Reading an antibody interface on a SAM domain-containing protein

A surface that mixes charged side chains with hydrophobic ones poses an awkward chemical problem: a binder must cover the oily groups while finding partners for the polar groups it takes out of water. Our example is a SAM domain-containing protein from Diversisporales, possibly just one domain of it, and the binder is an antibody Fv.

Target sequence: MSNLPTVEHVKTWSQEDVKIFLQNNKIELDLEDKDIEILYNQKVKGSNFFDFTITDFKRWKIPLKPAKKIVKLIKDIQKESTIVIGK

Starting antibody: VH: QVHLVQSGSELKKPGASVKVSCKASGYTLIDKGLKWVRQAPGQGLEWMGWIDLETGEPAYAQGFTGRFVFSLDTSVDTAFLEISSLKTEDTGIYYCATRVLSYSGSTRFYYYSTEVWGRGTLVTVSS VL: QSVLTQPPSASGTPGQSVNISCSGSSSNIGEFNVYWYQQLPGTAPKLLIYRNNVRPSGVPDRFSGSKSDTSASLAISGLRSEDEADYYCATVDSNKNQVLFGGGTKLTVL

Predicted structure:
């Protein structure tokens, strides 16, 4: 994934915004529509997007491969935003 | 396109103060943080800290927590660096910089694309 | 105040390749993204590489970045005379809770 959203913009996302984002990245994340629906039903949105761990995704029965890719994506988004952390 | 337009060179004596401005002009979205970078003559880049353009809250690197003040005037889209009690070792070029945001219509999010720098303001402190 | 170590100079001839190293630690390069800046003589720095290996629009593909463990490298292929500049790596350090620049590398194209 060459372009990453900013932490600040992600934090404004609704459940619908997260769903659209995941749909647009299904292939790269190895997600299926059923997995995206699970995440939607768990109320995944921008305000909680960065709180999830591999354990949470396992609990919701998201397959390990897309779960690892989402956790990596979360970390990659946060690492880019860290360059402005001086607050 | 966005440009960061910095104020002109300053020649000061030790003990004086200086206020450098950095005005955003043009049409594009930029990051909420604007950083300040110092470069002493013939030396490398030194990160001084940054200011949150939404809240006006500054954060300073080690060694820049005393005589250096970052501030904003949002009515004119301008950030300021003020240096008080100037010393000869404050001589250098002072840059402002911020990340540029671009929008991806296909993915529907803002992302950091590049970074824009002012041309720098030379501050010379000499007796 | 740099804890990121770069060679002070590097050189090459037109058409050749060079690598500029940036050595850090687990609290900076090992944990955070690396950025590279080009500073042409008498000009402001320009972002050359972000997120370890991504080129902003307008940066030629002969510039590439990589990182492994606690080190990063900027590779410049097909050297040109206009590449003669100072090059800085940068990253965050969790112990200092701030951005750090490397000491810079002066590249000469002979």
């Amino acid at each position: 994934m060459s372009n990453l959203p900013t932490v600040e913009h992600v934090k404004t996302w609704s459940q619908e915004d997260v769903k659209i984002f995941l749909q647009n990245n299904k292939i790269e994340l190895d997600l299926e529509d059923k997995d995206i629906e699970i995440l939607y039903n768990q109320k995944v949105k921008g305000s909680n997007f960065f709180d999830f761990t591999i354990t949470d995704f396992k609990r919701w029965k998201i397959p390990l491969k897309p779960a690892k890719k989402i956790v990596k994506l979360i970390k990659d988004i946060q690492k880019e935003s860290t360059i402005v952390i001086g607050k | 396109q966005v440009h960061l337009v910095q104020s002109g060179s300053e020649l000061k004596k030790p003990g004086a103060s200086v206020k450098v401005s950095c005005k955003a002009s043009g049409y594009t979205l930029i990051d909420k943080g604007l950083k300040w970078v110092r470069q002493a003559p013939g030396q490398g880049l030194e990160w001084m800290g940054w200011i949150d353009l939404e809240t006006g809250e500054p954060a300073y690197a080690q060694g820049f927590t005393g005589r250096f003040v970052f501030s904003l005037d949002t009515s004119v889209d301008t950030a300021f660096l003020e240096i008080s009690s100037l010393k000869t070792e404050d001589t250098g070029i002072y840059y402002c910089a911020t990340r540029v945001l671009s929008y991806s219509g296909s993915t529907r999010f803002y992302y950091y694309s590049t970074e824009v720098w002012g041309r720098g303001t030379l501050v010379t402190v000499s007796s | 105040q740099s804890v990121l170590t770069q060679p002070p100079s590097a050189s090459g001839t037109p058409g050749q390749s060079v690598n500029i190293s940036c050595s850090g630690s687990s609290s900076n390069i090992g944990e955070f993204n690396v950025y590279w800046y080009q500073q042409l003589p008498g000009t402001a720095p320009k972002l050359l590489i972000y997120r370890n290996n991504v080129r902003p629009s307008g940066v030629p593909d002969r510039f590439s970045g990589s990182k492994s463990d606690t080190s990063a490298s900027l590779a410049i292929s097909g050297l040109r005379s206009e590449d003669e500049a100072d090059y800085y790596c940068a990253t965050v350090d969790s112990n200092k809770n701030q951005v750090l620049f490397g000491g810079g590398t002066k590249l000469t194209v002979l």

All structures here are computed, and every verdict on binding comes from a prediction rather than a measurement. Residues are numbered sequentially along each chain, not by an antibody convention. Each round mutates the parent sequence, meaning the best design so far, and is compared with it.

Round one pairs heavy-chain Y111W with light-chain E31Q. Tyr111, in CDR-H3, rests on target Asn3, while Glu31, in CDR-L1, grazes target Lys79. With both mutations, the binder is predicted to bind far less readily. No reliable pose emerges. The larger indole may fit poorly, or the lost charge may matter, but the pair cannot be separated.

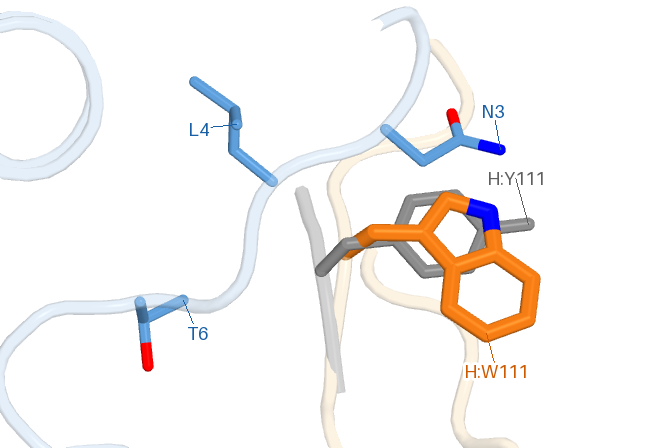
Heavy-chain Y111W beside Asn3, Leu4 and Thr6, with the old side chain gray, the new one orange and target residues blue. The close-ups each come from a single predicted structure, whose polar contacts are dashed; the description keeps to bonds found in a majority of the models.

Round two combines heavy-chain D31R and Y110I. Asp31, in CDR-H1, brushes target Val84. Tyr110, in CDR-H3, lies against target His9, and its backbone hydrogen-bonds to His9 and Thr6. Under this variant, the predicted interaction is strongly disfavoured, and the pose is uncertain. A branched isoleucine might disturb that backbone arrangement, although the charge reversal could equally be responsible.

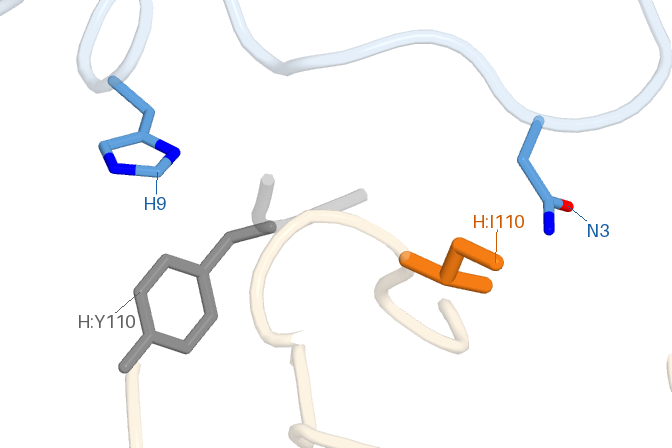
Heavy-chain Y110I laid onto the earlier pose, near target Asn3 and His9.

Round three makes heavy-chain Y112F in CDR-H3, where tyrosine sits against target Thr6 and Glu80. Predicted binding strength is far lower than for the parent sequence, with no dependable pose. Only a hydroxyl has gone, which suggests that this polar pocket needs more than an aromatic ring.

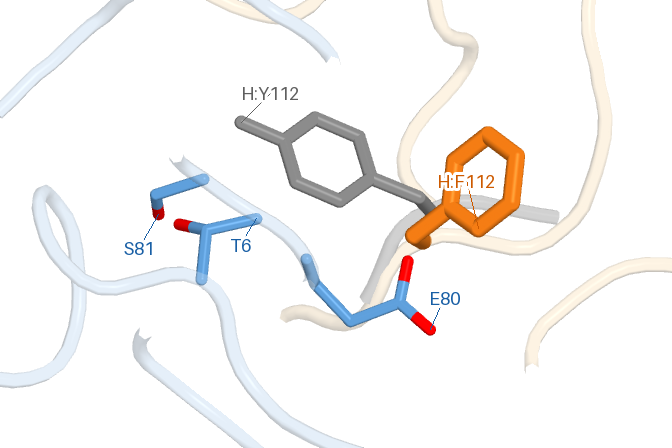
Heavy-chain Y112F with target Thr6, Glu80 and Ser81.

Round four makes light-chain N33D in CDR-L1, where asparagine contacts target Lys79. Once it is made, the binder is expected to grip much more loosely, and its placement is unresolved. An acid might seem a natural partner for lysine, but target Glu80 is next door and probably repels it.

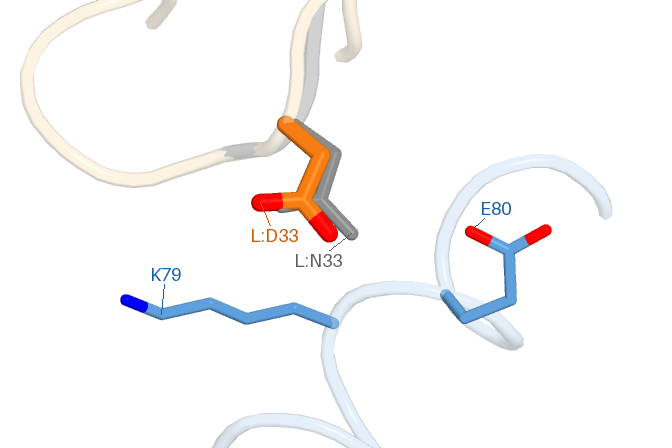
Light-chain N33D laid onto the earlier pose, near target Lys79 and Glu80.

Round five makes heavy-chain T107S, at a CDR-H3 threonine that only skims target Asn24. The modelled interaction is strengthened, and this variant becomes the parent sequence. Serine has no lasting contact with the target, so contacts do not explain the gain. Losing the branch may let the loop settle more easily.

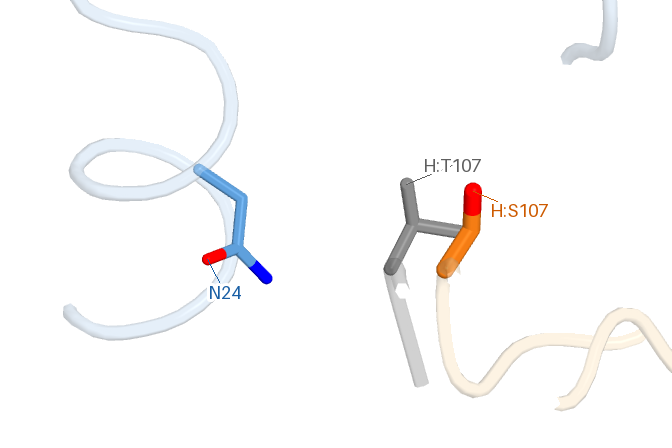
Heavy-chain T107S near target Asn24.

Round six makes heavy-chain L101F, at a CDR-H3 leucine in light contact with target Thr6. When it is applied, contact with the target is predicted to weaken sharply. No trustworthy pose remains. The rigid ring may crowd the loop, since a light contact need not mean spare room.

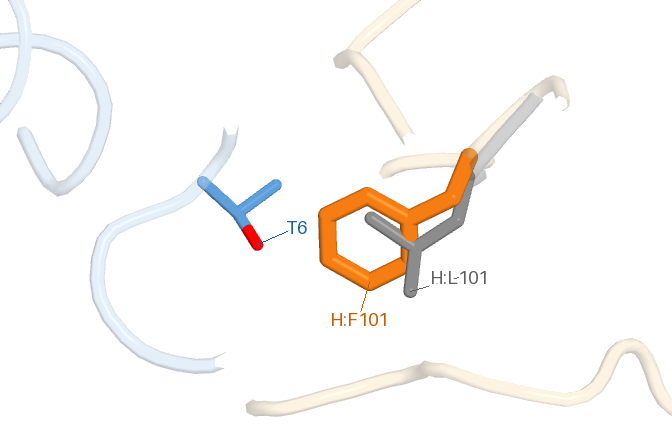
Heavy-chain L101F near target Thr6.

Round seven combines heavy-chain G33D and R99Q. Gly33, in CDR-H1, has no steady partner on the target, whereas Arg99, in CDR-H3, forms a salt bridge with target Glu80. The binder is now predicted to bind far less readily, and it finds no clear pose. Removing a positive charge and adding a negative one could both hurt near Glu80, so neither takes the blame alone.

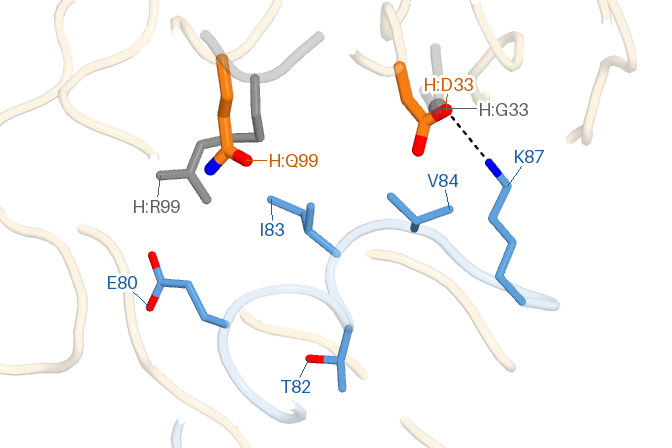
Heavy-chain R99Q and G33D with target Glu80, Thr82, Ile83, Val84 and Lys87.

Round eight tries heavy-chain Y112F on the parent sequence carrying Ser107, where Tyr112 touches target Ser81 as well as Thr6 and Glu80. The computed interaction is strongly disfavoured, again without a reliable pose. The same result in two backgrounds supports a role for the hydroxyl.

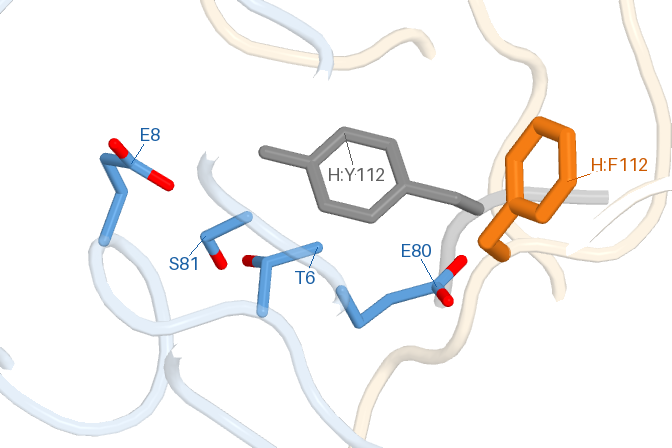
Heavy-chain Y112F with target Thr6, Glu8, Glu80 and Ser81.

Round nine pairs heavy-chain K32R with light-chain K96Q. Lys32, in CDR-H1, rests against target Glu8, though the salt bridge seen in the starting model is absent here. Lys96, in CDR-L3, makes no regular target contact. Predicted binding strength is higher than for the parent sequence, and both mutations are carried forward. Arg32 lies against Glu8 and forms a salt bridge with it, while Gln96 stays clear of the target. The pairing of guanidinium with carboxylate is a plausible cause, but it is not tested alone.

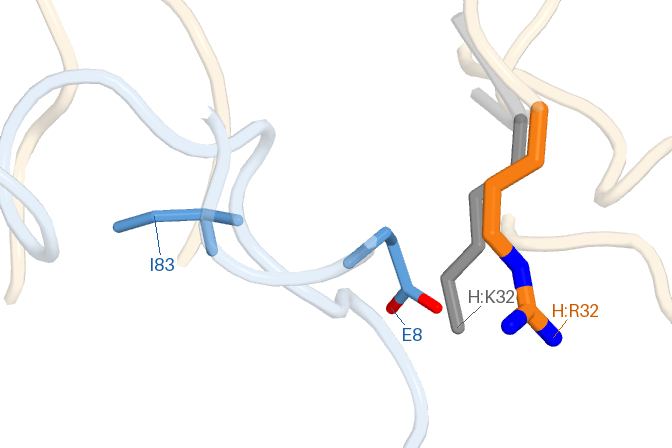
Heavy-chain K32R with target Glu8 and Ile83.

Round ten makes heavy-chain Y111R, replacing the ring that lies on target Asn3. The binder is expected to grip far more loosely, and no pose can be trusted. A flexible, charged side chain is probably a poor substitute for a flat ring against the target's N-terminal loop.

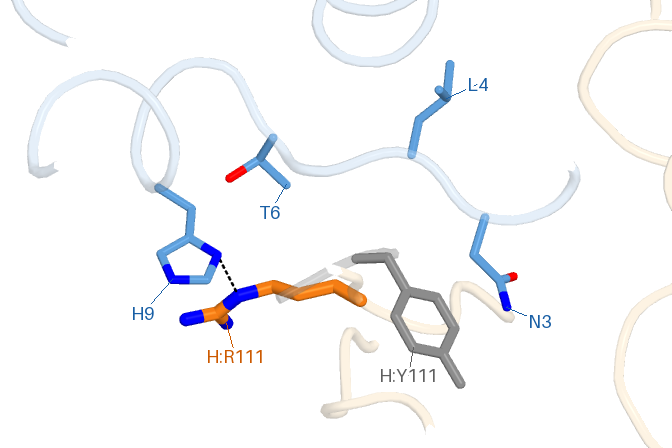
Heavy-chain Y111R with target Asn3, Leu4, Thr6 and His9.

Round eleven makes heavy-chain Y111F at that same contact with target Asn3. The modelled interaction is undermined, though less severely than with arginine. Phenylalanine still rests on Asn3, so the contacts leave the loss unexplained. The position seems to prefer tyrosine's particular combination of ring and polar tip.

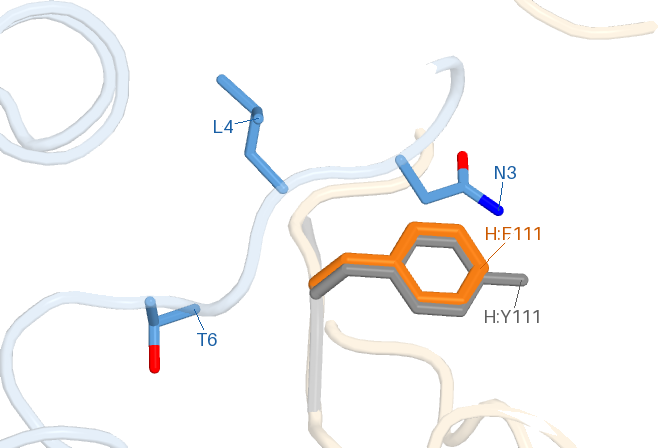
Heavy-chain Y111F with target Asn3, Leu4 and Thr6.

Round twelve combines light-chain Y50Q and N97R. Framework Tyr50 grazes target Glu80, and Asn97, in CDR-L3, brushes target Ile85 and Gly86. Contact with the target is predicted to persist at about the same strength, and the parent sequence stays. Gln50 still grazes Glu80, Arg97 hydrogen-bonds to the backbone of target Lys87, and light-chain Val99 now meets target Ile83. New contacts need not bring a net gain, perhaps because they also cost flexibility and bound water.

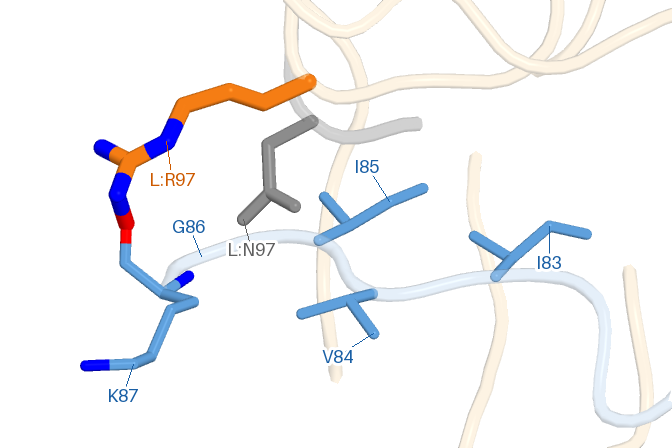
Light-chain N97R beside the target stretch from Ile83 to Lys87.

Round thirteen joins heavy-chain W50L to Y111F. In this parent sequence, Trp50 of CDR-H2 covers target Thr82 and Val84, and Tyr111 lies on target Asn3. The binder is predicted to bind far less readily, with no settled pose. Y111F alone does less harm, so leucine probably fails to replace the broad face of tryptophan.

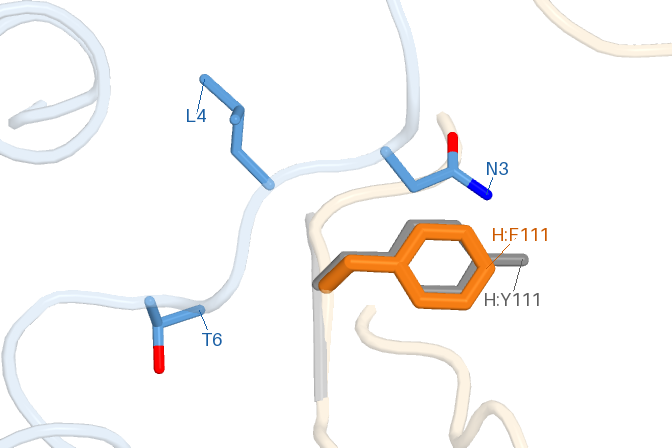
Heavy-chain Y111F, from the pair with W50L, near target Asn3, Leu4 and Thr6.

Round fourteen joins heavy-chain R32Y to Y111F, changing the residues that bridge to target Glu8 and rest on target Asn3. Under this variant, the predicted interaction is strongly disfavoured. Both new rings touch the old partners, but the salt bridge is gone. Because the drop exceeds that of Y111F alone, the positive charge at position 32 appears to matter.

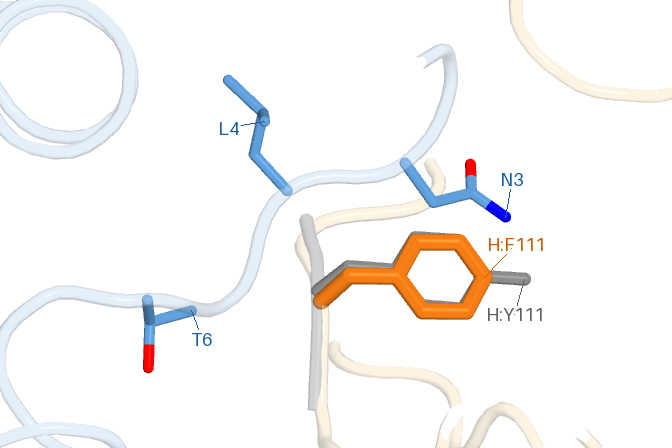
Heavy-chain Y111F, from the pair with R32Y, near target Asn3, Leu4 and Thr6.

Round fifteen combines heavy-chain A59L in CDR-H2 with S106E in CDR-H3. The old residues make glancing contact with target Ile85 and Asn24, respectively. Computed binding strength is lower than for the parent sequence. Leu59 settles against Ile85, and Glu106 still only skims Asn24. The contacts do not account for the loss, and either mutation could cause it.

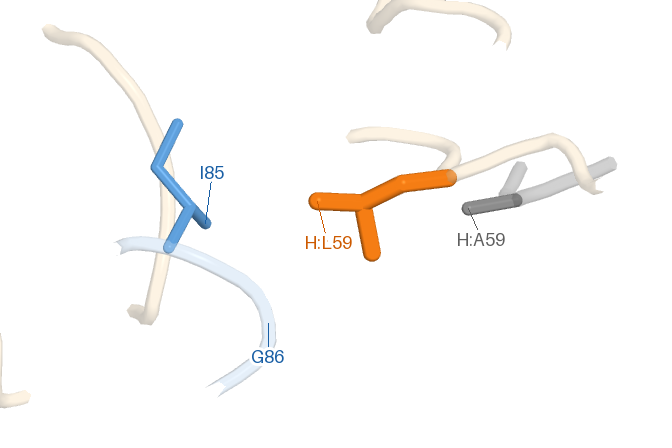
Heavy-chain A59L with target Ile85 and Gly86.

Round sixteen makes heavy-chain Y110Q, where tyrosine lies on target His9 and bonds through its backbone to His9 and Thr6. The binder is expected to grip more loosely. Gln110 scarcely reaches His9, those hydrogen bonds disappear, and the pose shifts. Heavy-chain Phe109 leaves target Asn3, Leu4 and Pro5 for Asp17, heavy-chain Arg108 gains a salt bridge to Asp17, and heavy-chain Leu101 closes on Thr6. The tyrosine ring probably helps hold the loop against His9.

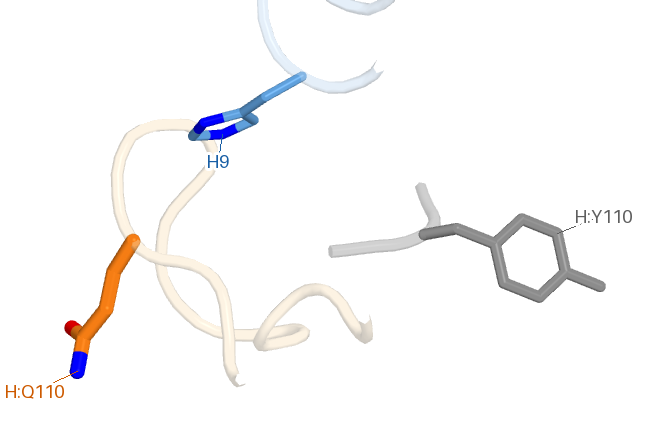
Heavy-chain Y110Q near target His9, with the old binder laid onto the new pose.

Round seventeen makes light-chain Y50I, at the framework tyrosine that grazes target Glu80. The modelled interaction is severely undermined. Isoleucine instead brushes target Ser2, a change too small to explain the result. Since glutamine is tolerated here alongside N97R, the position may need a polar or unbranched side chain.

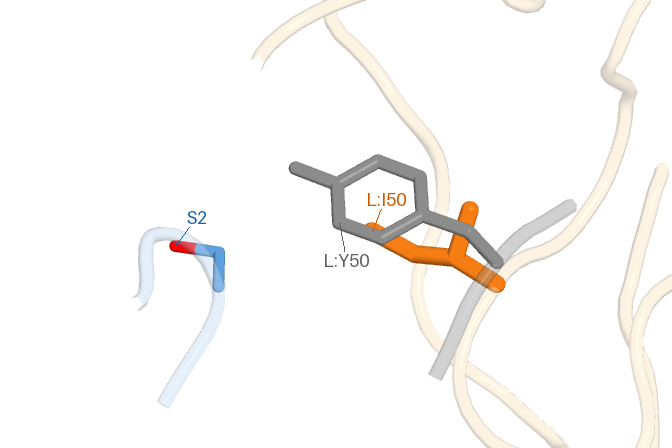
Light-chain Y50I near target Ser2, with the old binder laid onto the new pose.

Round eighteen pairs heavy-chain S107G with light-chain F32Q in CDR-L1. Neither old residue holds a steady target contact in this parent sequence. Contact with the target is predicted to strengthen, and both mutations are kept. Gly107 remains off the target, Gln32 grazes target Lys79, and the pose shifts. Heavy-chain Trp50 gains packing on target Lys87, heavy-chain Asp52 forms a salt bridge with it, and heavy-chain Leu101 closes on Thr6, while heavy-chain Phe109 leaves Asn3, Leu4 and Pro5. A freer loop or a more polar light-chain edge may permit this arrangement, but their effects cannot be told apart.

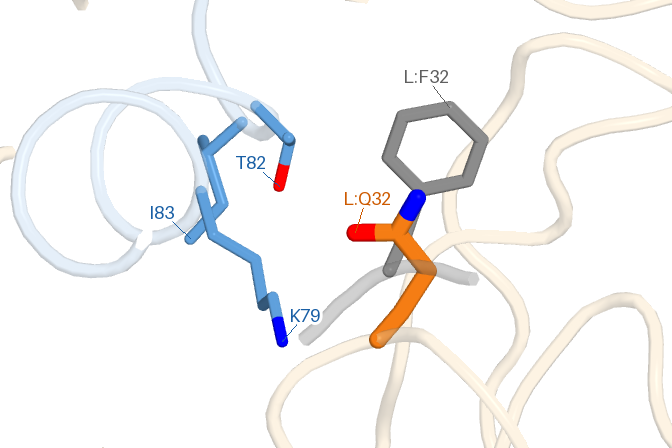
Light-chain F32Q with target Lys79, Thr82 and Ile83.

This variant is the best overall, with a confidently modelled interface and much stronger predicted binding than the start. It carries heavy-chain K32R and T107G (by way of serine), and light-chain F32Q and K96Q.

Final antibody: VH: QVHLVQSGSELKKPGASVKVSCKASGYTLIDRGLKWVRQAPGQGLEWMGWIDLETGEPAYAQGFTGRFVFSLDTSVDTAFLEISSLKTEDTGIYYCATRVLSYSGSGRFYYYSTEVWGRGTLVTVSS VL: QSVLTQPPSASGTPGQSVNISCSGSSSNIGEQNVYWYQQLPGTAPKLLIYRNNVRPSGVPDRFSGSKSDTSASLAISGLRSEDEADYYCATVDSNQNQVLFGGGTKLTVL

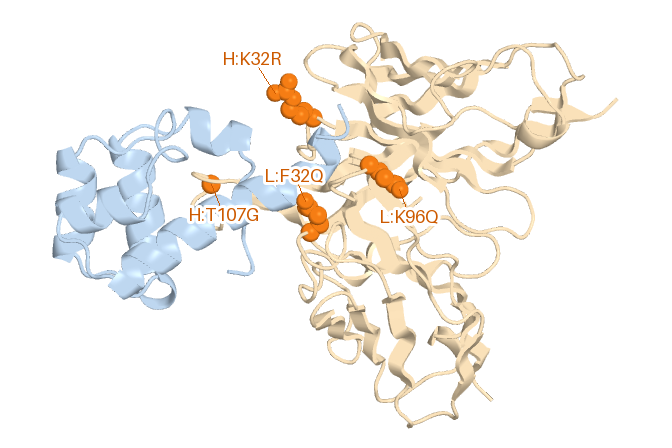
The final complex, with the target pale blue, the binder pale orange and side chains that differ from the start as orange spheres.

For this target, the predictions favour an aromatic CDR-H3 surrounded by complementary charges. Heavy-chain Tyr110 lies on target His9, Tyr111 covers Asn3 through Pro5, and Tyr112 fits against Leu4 through Thr6 and Glu80 while hydrogen-bonding to Ser81. All three are best left as tyrosine. Heavy-chain Arg32 pairs with target Glu8 and Arg99 with Glu80, while heavy-chain Trp50 and Asp52 offer a broad ring and an acid to Lys87. Light-chain Asn33 and Tyr35 give Glu80 neutral hydrogen-bond partners.

Other contacts appear in the final model but are never tested by mutation. Heavy-chain Phe109 covers target Trp13, Ile20 and Phe21, heavy-chain Arg108 pairs with Asp17, light-chain Arg51 bonds to the backbone of Met1 and Ser2, and light-chain Val92 rests on Ile83. Heavy-chain Asp31 remains close to the like charge of Glu8, a possible liability.

The predictions also favour a small residue at heavy-chain 107. They argue against an acid near Glu80, a ring at heavy-chain 101, isoleucine at light-chain 50, and removing either the charge of heavy-chain Arg32 or the hydroxyls of heavy-chain Tyr111 and Tyr112.